Interviewer: The target is an ABM domain-containing protein from Basidiomycota, possibly one domain of a longer chain: MVYTIIVHLKAKDLDSAEKIAWKLVDAATVYRKDKEQLGWLVHRDPKDPLKFAIVERFVNEASQKYHLENPYWLTFDPYVIPLLDGPMDLTRWEELPVPEPNQDSFEAGQKAQ

The binder is an antibody Fv, starting from these sequences: VH: EVQLQQSGPELVQPGASVKISCKTSGYTFIYLAIHWVKQSHGKSLEWIGGISVRRDVISYKQSFKDKATLTVDKSSSTAYMELNSLTSEDSAVYYCATQNYAYWGQGTLVTVSA VL: DILLTQSPAILSVSPGERVSFSCRASQSVKRRFHWFQQRINGSPRLLIEYAKWLASGIPSRFSGSGSGTDFTLTINSVESEDIADYYCQQFSSSSLTFGSGTKLEIK

How does it sit?

Designer: Across a mostly helical surface. I number each chain sequentially, prefixing binder residues with H: or L: and leaving target residues bare. The heavy chain covers W73, L74 and P78 through P82, and forms salt bridges with D77. The light chain lies along K19, W22, K23, D26 and T29, and also reaches P71, T75 and Y79. All structures and binding changes here come from a computer model's assessment of predicted interfaces, and none is measured.

Interviewer: Do R to Y at position H:55 and R to G at position L:31 improve predicted recognition of the target?

Designer: No, it worsens greatly. In the parent, our best design so far, H:R55 in CDR-H2 rests on W73 and pairs with D77, while L:R31 in CDR-L1 lies against W22. Tyrosine lacks the charge and glycine the side chain, but the variant has no reliable pose, and I cannot divide the blame.

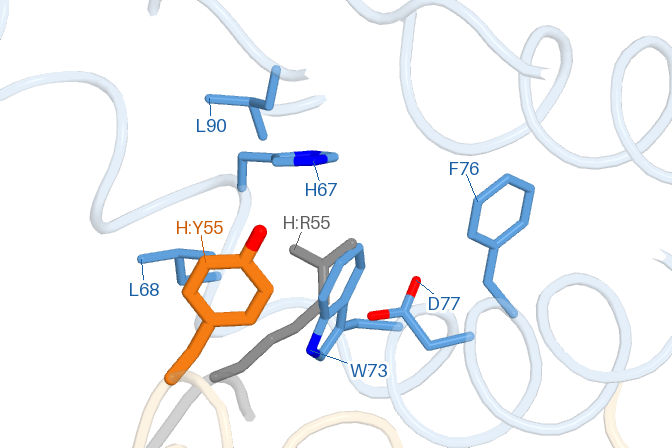
R to Y at position H:55 near W73 and D77, with the old side chain gray, the new one orange and target residues blue. Each close-up shows one of several predicted models, with close polar atoms joined by dashes; the text follows the consensus of the predictions, so the two can differ.

Interviewer: Tighter or looser binding after R to S at position H:55 alone?

Designer: Looser, the model predicts. No dependable pose emerges, but serine is neutral and short, so it probably gives up both the D77 salt bridge and the contact with W73.

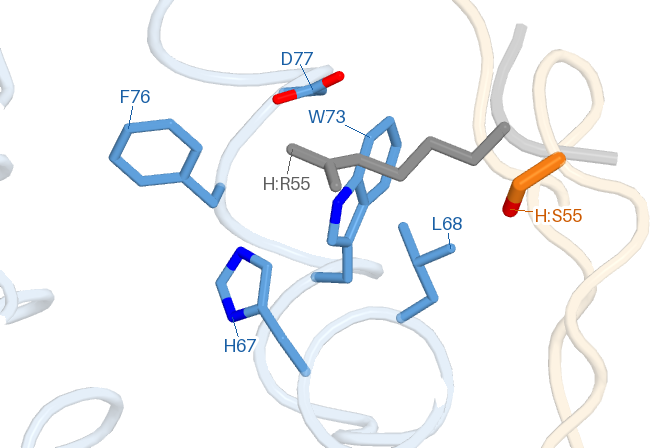
R to S at position H:55, with W73 and D77.

Interviewer: Does G to T at position H:50 strengthen or weaken the complex?

Designer: It is predicted to weaken it considerably. This CDR-H2 glycine only grazes W73 and L74. Threonine's branched side chain may be too bulky here, though without a settled pose that is a guess.

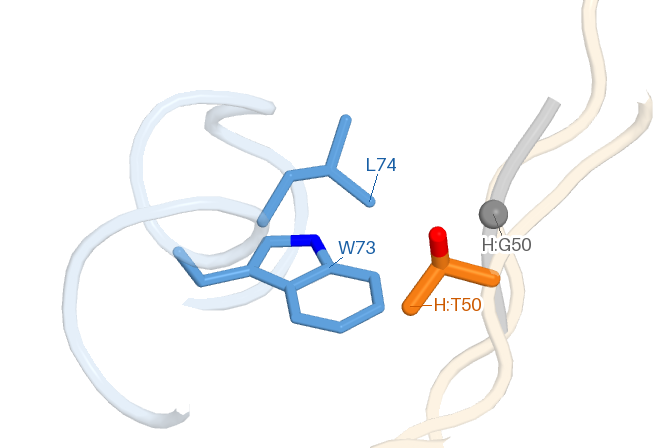
G to T at position H:50, with W73 and L74.

Interviewer: Is R to L at position L:32 a gain or a loss, in your view?

Designer: Seemingly a large loss in computed binding. L:R32, in CDR-L1, lies against D26, forms a salt bridge with it and hydrogen-bonds to T29. The variant's placement is uncertain, but leucine can make neither polar interaction.

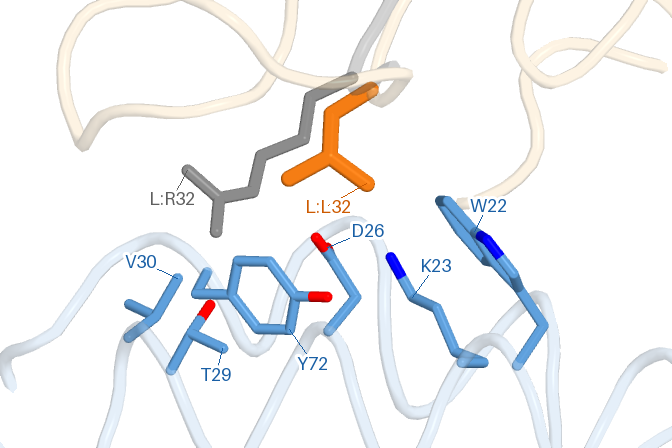
R to L at position L:32, laid onto the parent's pose, with D26 and T29.

Interviewer: Does Y to R at position L:50 reduce affinity?

Designer: Yes, predicted affinity falls sharply. This CDR-L2 tyrosine nestles against W22, K23 and Y79 and hydrogen-bonds to K23. With no trustworthy pose, I can only infer that losing the ring and putting a positive charge near K23 are unwelcome.

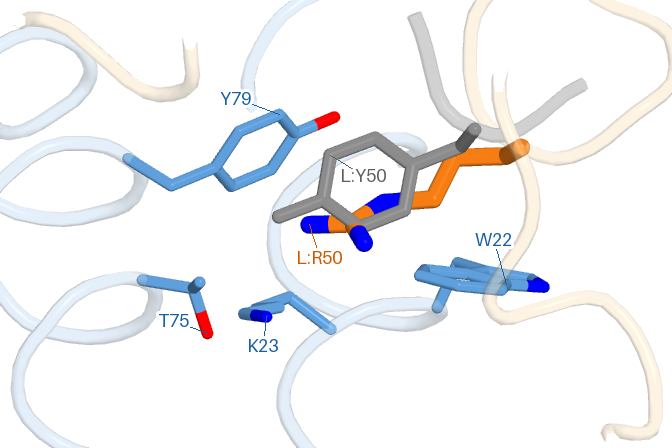
Y to R at position L:50, with W22, K23 and Y79.

Interviewer: Compare A to M at position H:33 with the parent. Which binds more tightly?

Designer: The parent, by a wide predicted margin. This CDR-H1 alanine already touches P78, so methionine may have no room. The model cannot place the variant with confidence.

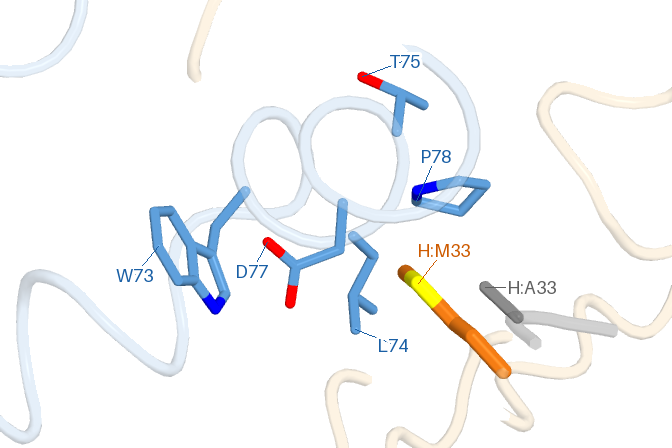
A to M at position H:33, with W73, L74 and P78.

Interviewer: Do K to R at position L:30 and S to A at position L:94 improve recognition?

Designer: Yes, predicted recognition improves greatly. In CDR-L1, the lysine only brushed T29, whereas L:R30 forms a salt bridge with D26. In CDR-L3, alanine touches P71 as serine did.

The heavy chain's contacts shift too. H:A33 moves from P78 to L74, and H:N100 gains contact with T75 and a hydrogen bond to its backbone. H:H35 loses its hydrogen bond to the L74 backbone, and H:W47 loses touch with L74. The new salt bridge is a plausible contributor, but the mutations come together, so neither gets sole credit. Both carry forward into the new parent.

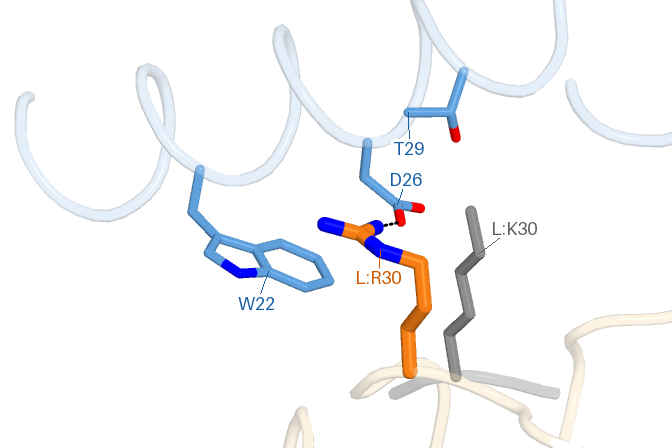
K to R at position L:30, with W22, D26 and T29.

Interviewer: Tighter or looser after R to S at position H:54 and R to H at position H:55?

Designer: Much looser, by prediction, with no convincing pose. Both CDR-H2 arginines pair with D77 in the parent. Serine is neutral and histidine usually is, so the aspartate probably loses both partners.

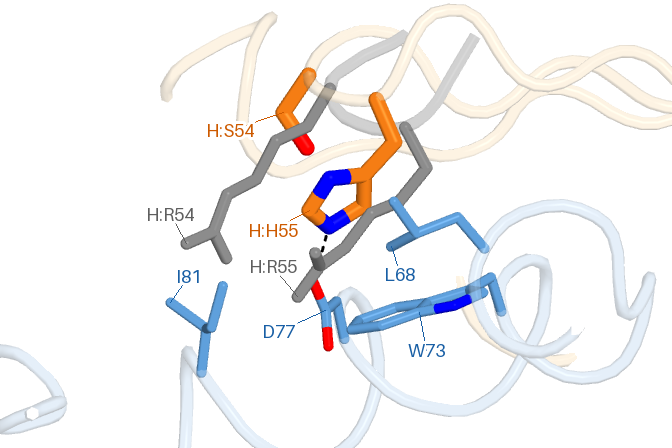
R to S at position H:54 and R to H at position H:55, with W73, D77 and I81.

Interviewer: Do A to I at position H:33 and R to Q at position L:30 strengthen or weaken the complex?

Designer: They weaken the modelled complex severely and leave its arrangement uncertain. Isoleucine adds bulk where alanine meets L74, and glutamine cannot keep the salt bridge to D26. Either could be responsible.

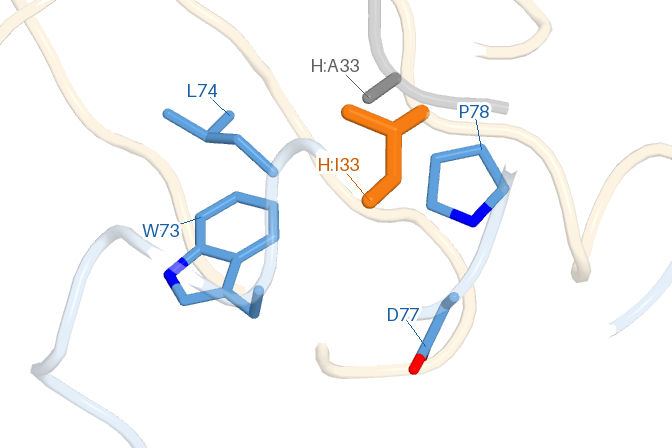
A to I at position H:33, with W73, L74 and P78.

Interviewer: Is N to V at position H:100 a gain or a loss?

Designer: Seemingly a gain in predicted binding. This CDR-H3 asparagine touches T75 and Y79 and hydrogen-bonds to the T75 backbone. Valine gives up that bond, keeps both neighbours and adds P78, while L:A94 slips off P71. I infer that a compact nonpolar group is worth more here than the hydrogen bond. This variant becomes the parent.

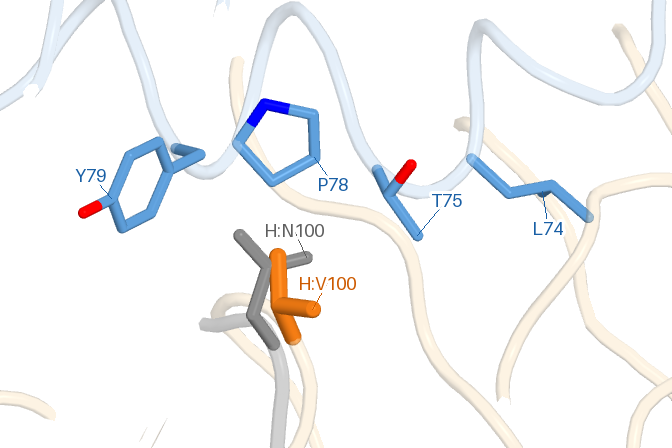
N to V at position H:100, with T75, P78 and Y79.

Interviewer: Do Y to V at position H:27 and A to Y at position H:33 reduce affinity?

Designer: Yes, computed affinity drops steeply, and no clear pose remains. H:Y27, in CDR-H1, only skims I81 and P82, while H:A33 sits against L74. Crowding at H:33 would fit the methionine and isoleucine variants, though losing the H:27 ring may also matter.

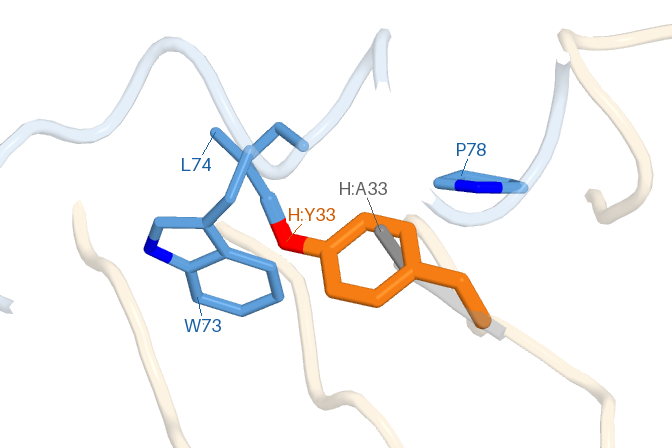
A to Y at position H:33, with W73, L74 and P78.

Interviewer: Which binds more tightly, the parent or the variant with R to E at position H:55?

Designer: The parent is predicted to, by far. Glutamate still lies against W73, but the salt bridge gives way to a negative charge close to D77. Since that packing survives, charge looks like the deciding feature, which fits every replacement here so far.

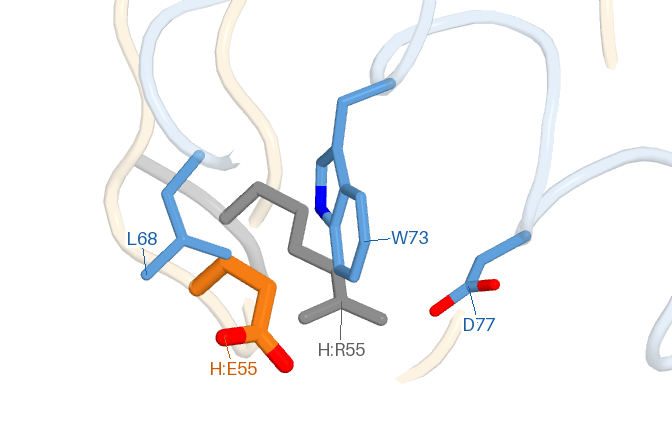
R to E at position H:55, with L68, W73 and D77.

Interviewer: Do V to L at position H:100 and R to K at position L:30 improve recognition?

Designer: No, it worsens in the model. Leucine touches T75 and Y79 but misses P78. Lysine loses the salt bridge, only brushing D26 and T29, and L:A94 returns to P71. Shape and reach may matter even in conservative swaps, but I cannot separate the two effects.

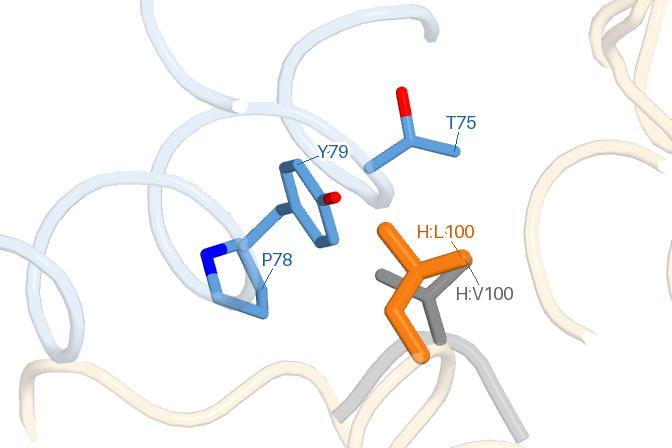
V to L at position H:100, with T75, P78 and Y79.

Interviewer: Tighter or looser after Y to W at position H:27 and G to K at position H:50?

Designer: Far looser, the prediction says, and the pose is unresolved. The tyrosine has only glancing contact with I81 and P82, as the glycine has with L74. A long, charged lysine may fit poorly beside that leucine, but tryptophan's bulk could also hurt.

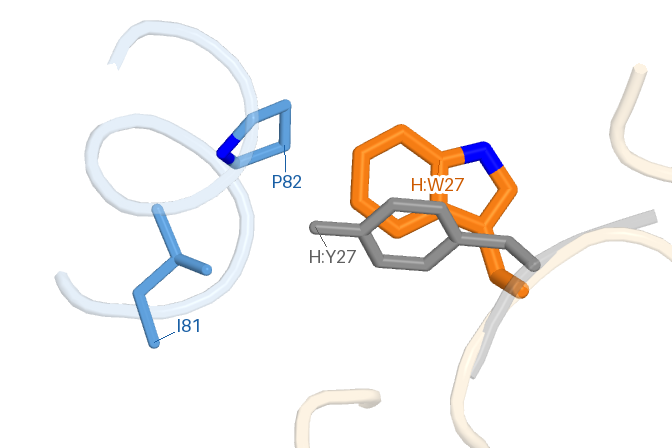
Y to W at position H:27, laid onto the parent's pose, with I81 and P82.

Interviewer: Does R to Y at position L:32 strengthen or weaken the complex?

Designer: It weakens the predicted complex greatly. There is no firm pose to show whether tyrosine's hydroxyl reaches T29. Like leucine, though, it offers D26 no positive charge, which may explain both results.

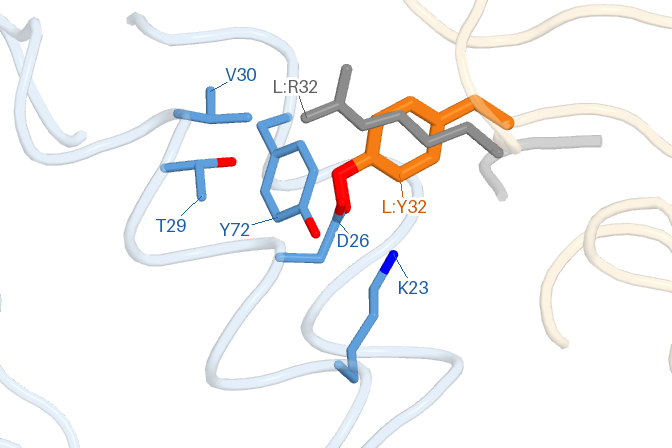
R to Y at position L:32, with D26, T29 and Y72.

Interviewer: Are G to S at position H:50 and L to F at position L:96 a gain or a loss?

Designer: Seemingly a gain in modelled binding. Serine settles against L74, which glycine hardly reached. In CDR-L3, leucine had no consistent target contact, whereas phenylalanine meets L74 and T75. H:V57 also picks up L74, although H:H35 loses it and H:V100 loses Y79.

Fuller packing around L74 may explain the gain, with serine small enough to fit where threonine apparently does not. Neither mutation appears alone, so the credit stays with the pair, and both enter the parent.

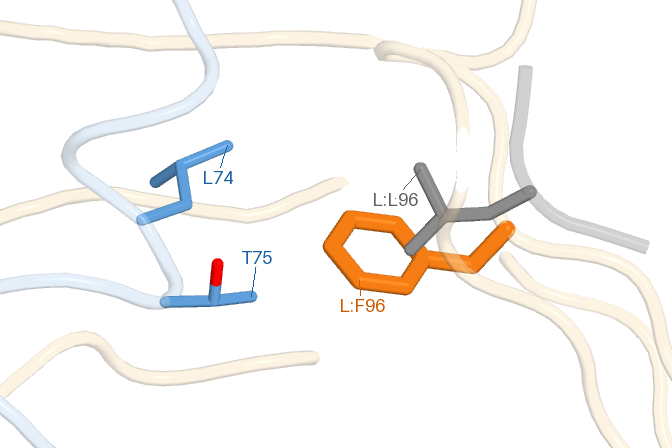
L to F at position L:96, with L74 and T75.

Interviewer: Does R to K at position L:32 reduce affinity?

Designer: No, predicted affinity stays about the same. Lysine keeps the packing and salt bridge with D26, drops the T29 hydrogen bond and touches W22. Elsewhere, L:W53 gains E18 and H:Y27 loses P82. Set beside leucine and tyrosine, this suggests that charge matters more than that hydrogen bond. The parent keeps its arginine.

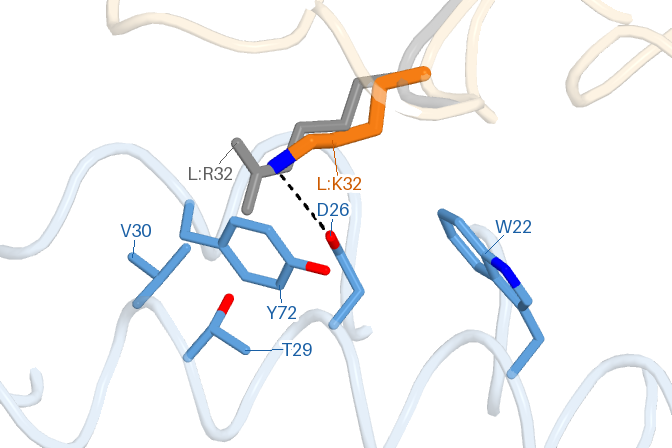
R to K at position L:32, with W22, D26 and T29.

Interviewer: Which design comes out best overall?

Designer: The one carrying H:S50, H:V100, L:R30, L:A94 and L:F96. It is predicted to bind far better than the start, with a confidently modelled interface. Its sequences are: VH: EVQLQQSGPELVQPGASVKISCKTSGYTFIYLAIHWVKQSHGKSLEWIGSISVRRDVISYKQSFKDKATLTVDKSSSTAYMELNSLTSEDSAVYYCATQVYAYWGQGTLVTVSA VL: DILLTQSPAILSVSPGERVSFSCRASQSVRRRFHWFQQRINGSPRLLIEYAKWLASGIPSRFSGSGSGTDFTLTINSVESEDIADYYCQQFSSASFTFGSGTKLEIK

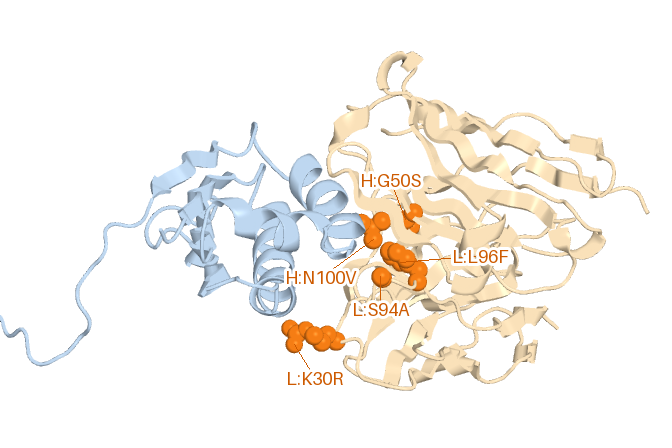
The final complex, with the target pale blue, the binder pale orange and side chains that differ from the start as orange spheres.

Interviewer: What does this target want from a binder?

Designer: The predictions favor positive charge at two aspartates. D77 pairs with H:R54 and H:R55, while D26 pairs with L:R30 and L:R32. Lysine serves about equally well at L:32, but makes no such bridge from L:30.

They also favor close packing around L74 and T75, with alanine at H:33, compact valine at H:100, and serine at H:50 together with phenylalanine at L:96. Tyrosine at L:50 suits W22, K23 and Y79. L:E49 and L:W53 also hold that side, meeting K19, though no variant tests them.

The predictions argue against neutral residues at H:55 or L:32, an acid beside D77, arginine at L:50, and anything larger than alanine at H:33 or serine at H:50.